# Designing a helical minibinder against Cas1

Cas1 is a bacterial CRISPR-associated endonuclease that helps insert fragments of foreign DNA into CRISPR arrays. The site considered here combines largely hydrophobic strands with loops carrying polar and charged side chains.

Target sequence: MIKRIVEVSQAGTFLSVKLGQLVVRRDGQAVGQVPCEDIGVLLVDHTGVTYTHSVLTTLLEHGAAVVICNGQHHPAGMLMPMEGNSVQT

Starting 91-residue binder: DEILIVEIAKIILNLLSQLIMMIIFQIFQGIFKFVDEQAKQGGDPGGPEKEEKLKRKLKRMLAEKILMIQEIKKEAIEELEEEKEEIKENQ

Predicted structure:
Amino acid sequence: MIKRIVEVSQAGTFLSVKLGQLVVRRDGQAVGQVPCEDIGVLLVDHTGVTYTHSVLTTLLEHGAAVVICNGQHHPAGMLMPMEGNSVQT
Amino acid sequence: DEILIVEIAKIILNLLSQLIMMIIFQIFQGIFKFVDEQAKQGGDPGGPEKEEKLKRKLKRMLAEKILMIQEIKKEAIEELEEEKEEIKENQ
Repeated sequence: MIKRIVEVSQAGTFLSVKLGQLVVRRDGQAVGQVPCEDIGVLLVDHTGVTYTHSVLTTLLEHGAAVVICNGQHHPAGMLMPMEGNSVQT
Repeated sequence: DEILIVEIAKIILNLLSQLIMMIIFQIFQGIFKFVDEQAKQGGDPGGPEKEEKLKRKLKRMLAEKILMIQEIKKEAIEELEEEKEEIKENQ
């Protein structure tokens, strides 16, 4: 199954994680949520977007990448997991 | 040791996928810079709206390529894990 691309591009958007869900809030109101396990790429394309550290760690644990765009809306960097999807014991 | 060979293969596969993602990312960064330079030099009358639509498409294409690489890597890792489990059962 191909995972989802989640694009966040509006000012005042706040991202957090609750019960394995990426919660999208705007102006203090939850406007949507997406299971973190379903996200393959989070595209952040506005300098006014904020997020908790747990968003980053949870997405990395699920093998997702985070693409960060600059003020000209160009991709400027990417956060990607360094650990392979390993089941070692 | 066959188990060790499988673990090394998983490490190499993960590094290769990361390298490919970095190359693709930089190619797209170059495309974005090219688009900006052409807009300045050409004086494109389509202006911000046409340029914004193209950039949005390019960002989606980049994200799709990253997803594809992640999926290919995941499938290859899963095959290696199956091989490891078969080796363990034969020991």

The binder met the site with two helices. Each variant was made from the best design so far, the baseline, and compared with it. All structures and outcomes were computed by a predictive model, and none was measured in the laboratory.

## Phe32Asn/Lys55Glu/Ala63Val/Ile66Val

In helix 1, Phe32 lay against target His74 and Pro75. In helix 2, Lys55 hydrogen-bonded to target His74, Ala63 touched target Ile5 and Val41, and Ile66 touched target Val41 and Met78.

The variant was a much poorer predicted binder. Both valines kept the old partners, and Val63 added target Leu43, but Asn32 lost the proline and Glu55 lost the hydrogen bond. Weaker anchoring around the histidine loop may have contributed.

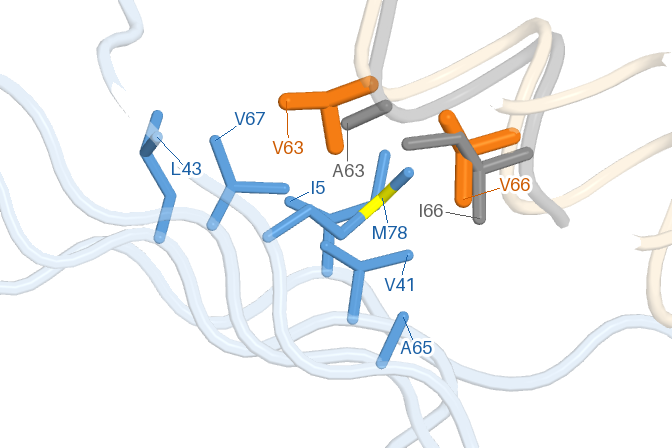
Ile66Val and Ala63Val beside target Ile5, Val41, Leu43 and Met78, with old side chains gray, new ones orange and target residues blue. Dashes in these pictures mark polar contacts in a single prediction; some don't hold up in repeat predictions, and the text doesn't count them.

## Gln70Leu/Lys74Arg

Gln70 in helix 2 hydrogen-bonded to the backbone of target Gly40 and Gly63, while Lys74 had no steady partner.

This pair gave a better predicted binder and became the baseline. Leu70 settled against target Ala64, Ala65 and Pro81, whereas Arg74 sat near the like-charged target Lys3. The leucine is the likelier source of the gain, since covering a nonpolar patch can outweigh hydrogen bonds that water could also supply, but it was not tested alone.

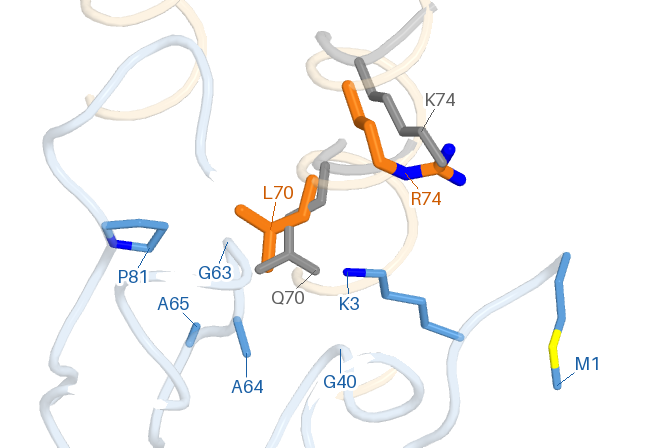
Gln70Leu and Lys74Arg near target Lys3, Ala64, Ala65 and Pro81.

## Asn14Ile/Gln18Val/Leu62Tyr/Arg74Gln

Asn14 and Gln18 in helix 1 hydrogen-bonded to the backbone of target Met82 and Pro81, respectively. Leu62 touched target Pro75, and Arg74 neighbored target Lys3.

The result was a much poorer predicted binder. Ile14 and Val18 could not form those bonds. Tyr62 reached target Val67, while the binder's Phe25 lost that residue and target Gly77, suggesting that the added ring crowded it.

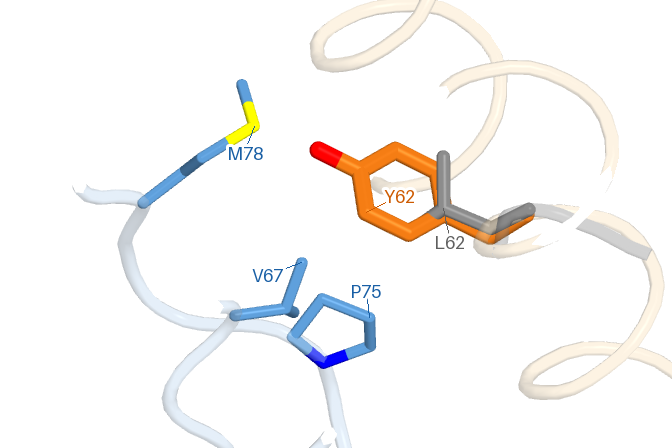
Leu62Tyr beside target Val67, Pro75 and Met78.

## Asn14Gln/Lys59Arg/Leu70Phe/Glu81Gln

Asn14 bonded to the target's Met82 backbone, and Lys59 formed a salt bridge with target Asp45. Leu70 covered target Ala64, Ala65 and Pro81, and Glu81 hydrogen-bonded to target Asn85.

These mutations made a poorer predicted binder. Arg59 added a salt bridge to target Glu7, but Gln14 and Gln81 lost their hydrogen bonds and Phe70 no longer reached target Ala64. Those losses apparently outweighed the added charge pairing.

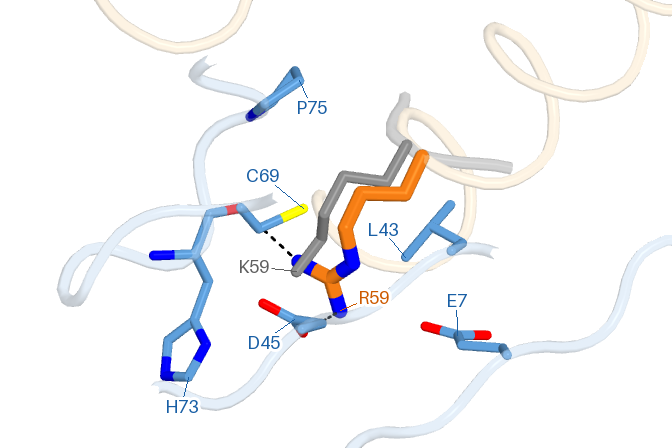
Lys59Arg among target Glu7, Leu43, Asp45 and His73.

## Leu67Phe/Glu71Asp/Arg74Tyr/Glu81Ser

Leu67 rested on target Lys3, Ile5, Gly40 and Val41, and Glu71 grazed target Met1 and Lys3. Arg74 lay near that lysine, and Glu81 bonded to target Asn85.

This variant was also a poorer predicted binder. Tyr74 gained a hydrogen bond to the target's Gly63 backbone, but Phe67 lost target Val41, and Asp71 and Ser81 had no steady contacts. A rigid ring may fit position 67 less well than leucine.

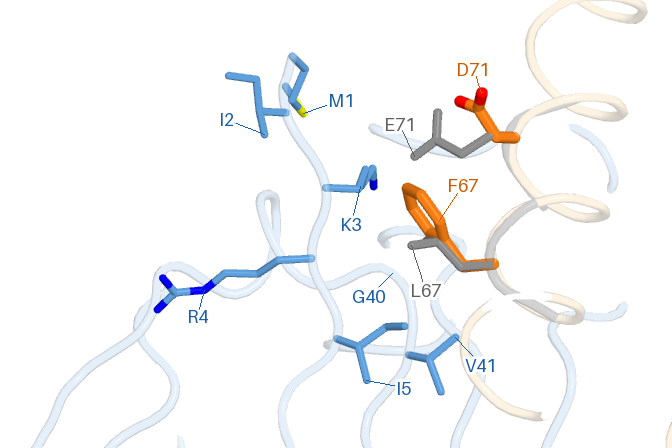
Leu67Phe and Glu71Asp near target Met1, Lys3, Ile5 and Val41.

## Pro48Lys/Glu81Lys

Pro48 in helix 2 had no steady contact with the target, while Glu81 hydrogen-bonded to target Asn85.

The variant was a comparable predicted binder, and the baseline stayed. Lys48 found no partner and Lys81 only brushed the asparagine. Tolerance of this charge reversal suggests that the Glu81 bond mattered little.

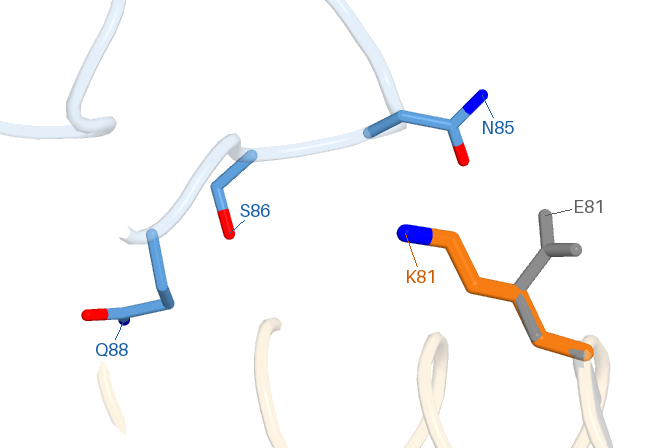
Glu81Lys near target Asn85, Ser86 and Gln88.

## Phe32His/Leu67Asn

Phe32 lay against target His74 and Pro75, and Leu67 covered target Lys3, Ile5, Gly40 and Val41.

The predicted binder was neither better nor poorer, so neither mutation was kept. His32 preserved the ring contacts. Asn67 still touched target Ile5 and Val41 and added a hydrogen bond to the Lys3 backbone, which plausibly offset its smaller nonpolar surface.

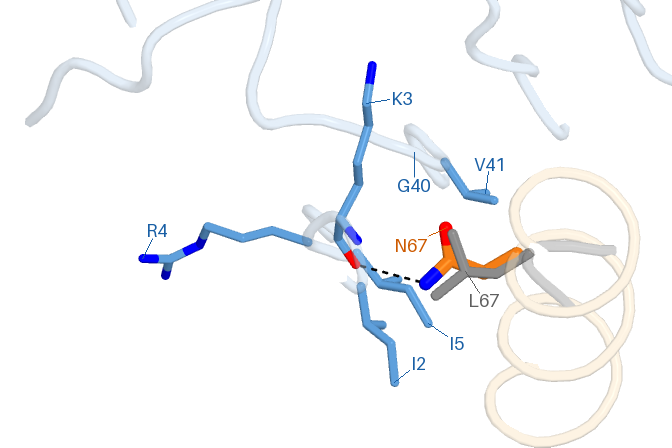
Leu67Asn beside target Lys3, Ile5 and Val41.

## Phe25Leu/Ala63Val

Phe25 in helix 1 spread across target Val67, Pro75, Ala76, Gly77 and Met78. Ala63 touched target Ile5.

A poorer predicted binder resulted. Val63 added target Val41 and Leu43, but Leu25 retained only Gly77 and Met78. Small target residues such as glycine and alanine leave a flat surface, which a phenyl ring probably covers better than a branched chain.

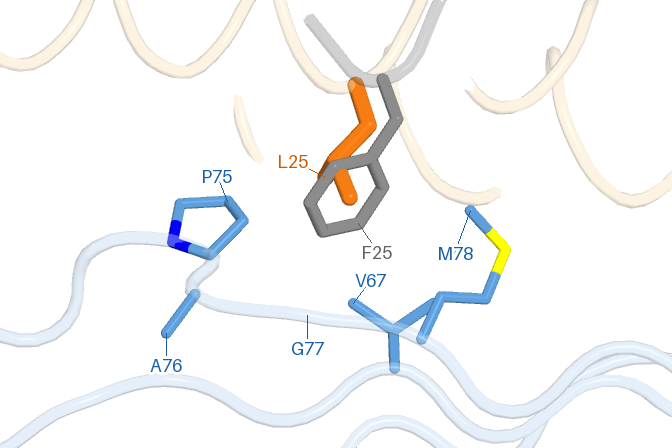
Phe25Leu over target Val67, Pro75, Ala76, Gly77 and Met78.

## Gln29Pro/Ile66Val

Gln29 in helix 1 hydrogen-bonded to the target's Pro75 backbone, and Ile66 sat against target Val41 and Met78.

The pair produced a much poorer predicted binder. Val66 kept its partners, but Pro29 had none, and the binder's Asn14 and Gln18 also lost their hydrogen bonds. Proline lacks the amide hydrogen that a helix needs, so it may have distorted helix 1. A cost from shortening Ile66 cannot be excluded.

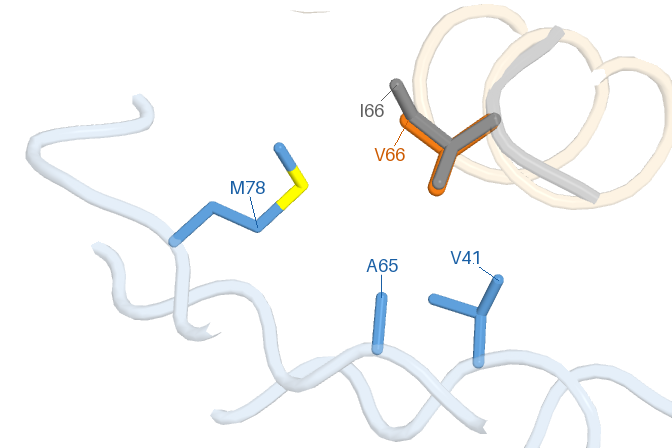
Ile66Val beside target Val41, Ala65 and Met78.

## Met21Phe/Glu81Asp

Met21 in helix 1 touched target Met80, and Glu81 bonded to target Asn85.

This too was a much poorer predicted binder. Phe21 added target Met78, but the binder's Met22 lost target Met80 and Gln18 lost its backbone bond. Asp81 made no steady contact, but lysine had been tolerated there, so suspicion falls on the ring displacing its neighbors.

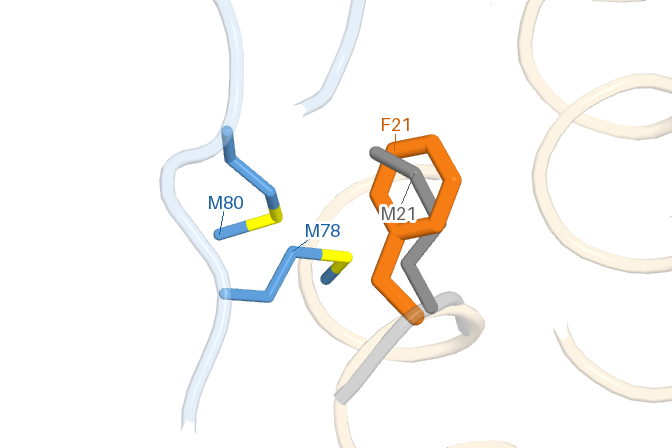
Met21Phe against target Met78 and Met80.

## Gly42Leu/Lys59Arg/Leu67Asn/Glu71Tyr

Gly42 in helix 1 had no steady partner. Lys59 paired with target Asp45 and the His73 backbone, Leu67 covered the surface around target Ile5, and Glu71 grazed target Met1 and Lys3.

Together these made a better predicted binder, and all four entered the baseline. Arg59 kept its polar bonds and also lay along target Cys69 and His73. Asn67 again bonded to the target's Lys3 backbone, while Leu42 stayed clear of the interface. Tyr71 covered target Met1 and Ile2, and the binder's Met68 also reached Ile2. This new nonpolar contact is a plausible source of the gain, although no mutation was isolated.

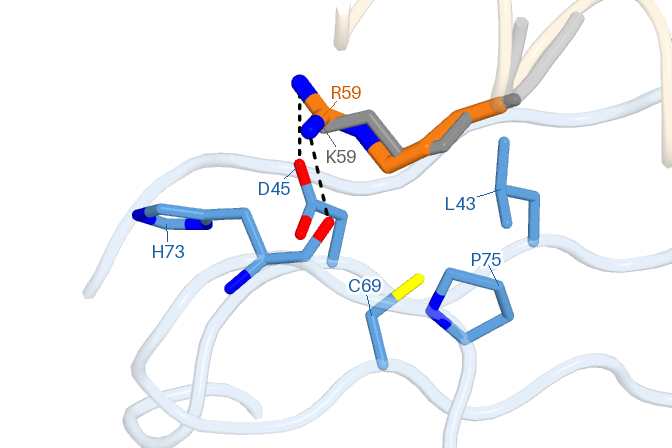
Lys59Arg beside target Asp45, Cys69 and His73.

## Gln18Asn/Phe28Ser

Gln18 touched target Met80 and Met82 and bonded to the Pro81 backbone. Phe28 made no steady contact.

The variant was an equivalent predicted binder and was not adopted. Asn18 kept only target Met80, and Ser28 brushed target Pro75. The Gln18 hydrogen bond therefore seemed dispensable in this baseline.

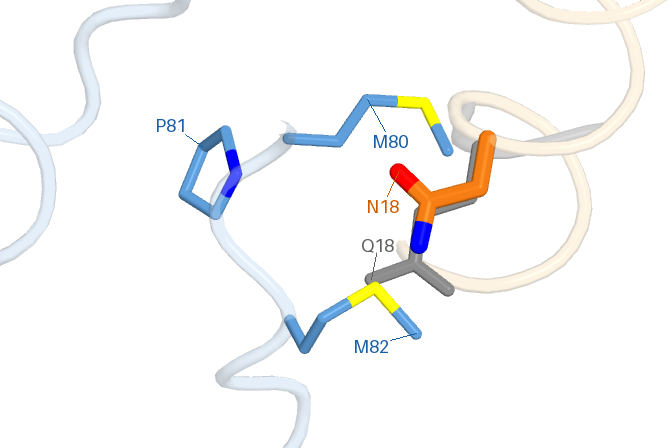
Gln18Asn near target Met80, Pro81 and Met82.

## Lys55Glu/Arg56His/Ile66Ser/Asn67Phe

Lys55 bonded to target His74, and Arg56 grazed target Glu7. Ile66 touched target Val41 and Met78, and Asn67 bonded to the target's Lys3 backbone.

This was a much poorer predicted binder. It could not be placed reliably on the target, so no contacts explain the result. On chemical grounds, serine would leave a polar gap against the valine and methionine, and phenylalanine could not supply the asparagine's side-chain bond.

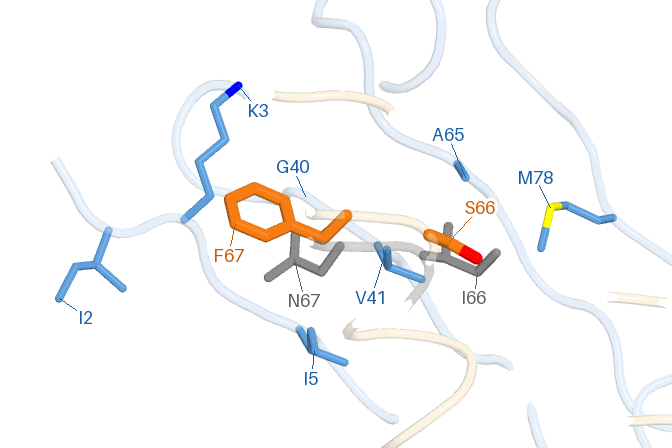
Asn67Phe and Ile66Ser near target Lys3, Ile5, Val41 and Met78.

## Gln18Glu/Arg56Ala/Arg59Ser/Leu62Ile

Gln18 bonded to the target's Pro81 backbone, and Arg56 grazed target Glu7. Arg59 engaged target Asp45, Cys69 and His73, and Leu62 touched target Pro75.

The combination was a poorer predicted binder. Ile62 kept the proline, Glu18 lost its hydrogen bond and Ala56 had no partner. Ser59 touched only target Leu43. Losing the Asp45 salt bridge and His73 bond was probably the main cost, even though the binder's Arg60 now paired with target Glu7.

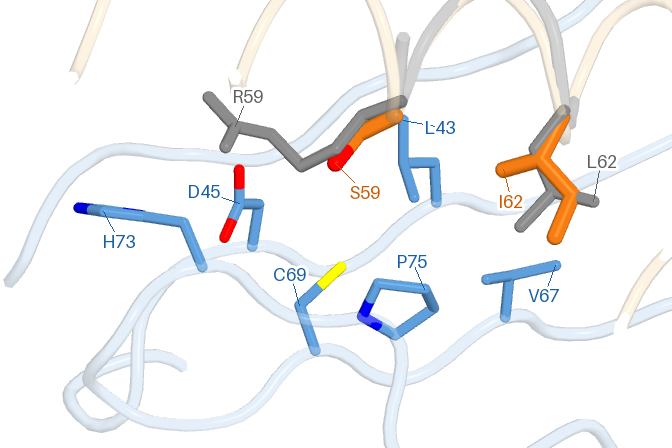
Arg59Ser and Leu62Ile near target Leu43, Asp45, His73 and Pro75.

## Phe25Met/Asn67Trp/Tyr71Phe/Glu81Leu

Phe25 spanned target Pro75 through Met78, Asn67 touched target Ile5 and Val41, and Tyr71 covered target Met1 and Ile2. Glu81 no longer had a steady partner.

The outcome was a much poorer predicted binder. Met25, like leucine earlier, kept only target Gly77 and Met78. Trp67 retained the bond to the target's Lys3 backbone but lost Val41, and Leu81 had no partner. Phe71 and the binder's Met68 both lost target Ile2, perhaps because the bulky tryptophan shifted this stretch of helix.

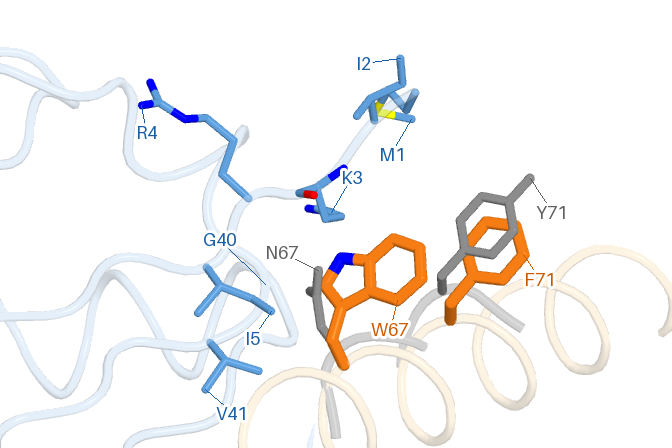
Asn67Trp and Tyr71Phe near target Met1, Ile2, Lys3 and Val41.

## Gln18Asn/Met22Ile

Gln18 and Met22 both touched target Met80, and Gln18 also reached Met82 and the Pro81 backbone.

The variant was a similar predicted binder, leaving the baseline in place. Asn18 and Ile22 both kept target Met80, suggesting that this flexible side chain accommodates modest changes in its partners.

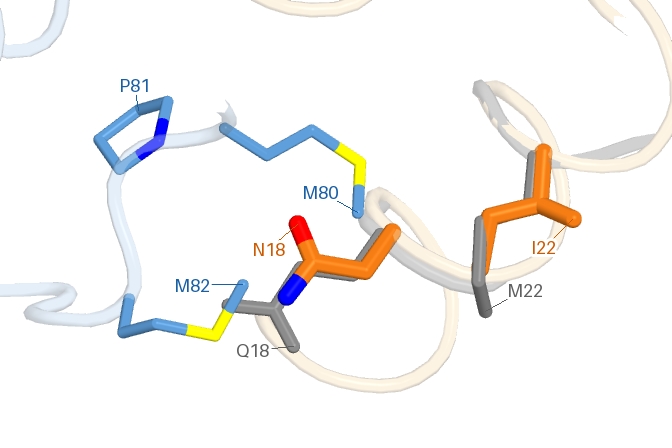
Gln18Asn and Met22Ile beside target Met80, Pro81 and Met82.

## The final design and what the predictions favor

The best design was Gly42Leu/Lys59Arg/Leu67Asn/Gln70Leu/Glu71Tyr/Lys74Arg, a much better predicted binder than the start, with a confidently modelled interface.

Final sequence: DEILIVEIAKIILNLLSQLIMMIIFQIFQGIFKFVDEQAKQLGDPGGPEKEEKLKRKLRRMLAEKINMILYIKREAIEELEEEKEEIKENQ

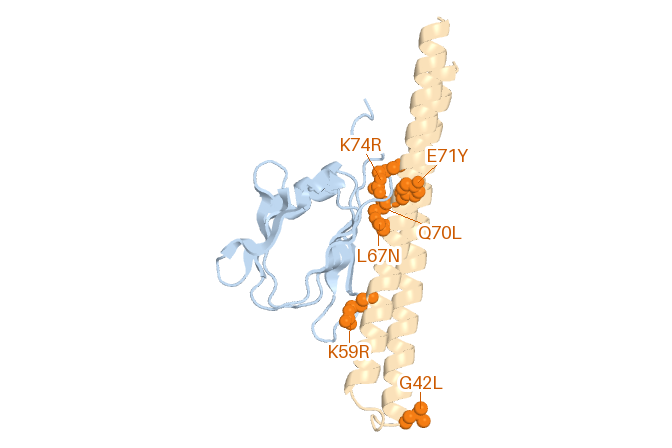
The final complex, with the target pale blue, the binder pale orange and side chains that differ from the start as orange spheres.

The predictions favor fitted nonpolar side chains across the target's strands and adjoining loops. On the binder, these are phenylalanine at 25 over target Pro75 through Met78, isoleucine at 66 against Val41 and Met78, leucine at 70 on Ala64, Ala65 and Pro81, and tyrosine at 71 on Met1 and Ile2.

Around them, the favored binder has a long, positive side chain at 59 for target Asp45, Lys55 and a ring at 32 for target His74, and Gln29 for the target's Pro75 backbone. Position 67 accepts leucine or asparagine, while 18, 22, 28, 48 and 81 tolerated some change.

The predictions argue against large rings at binder positions 21, 62 and 67, proline at 29, shortening Ile66, and replacing Phe25 with leucine or methionine. Because mutations were always tested in groups, these preferences remain inferences.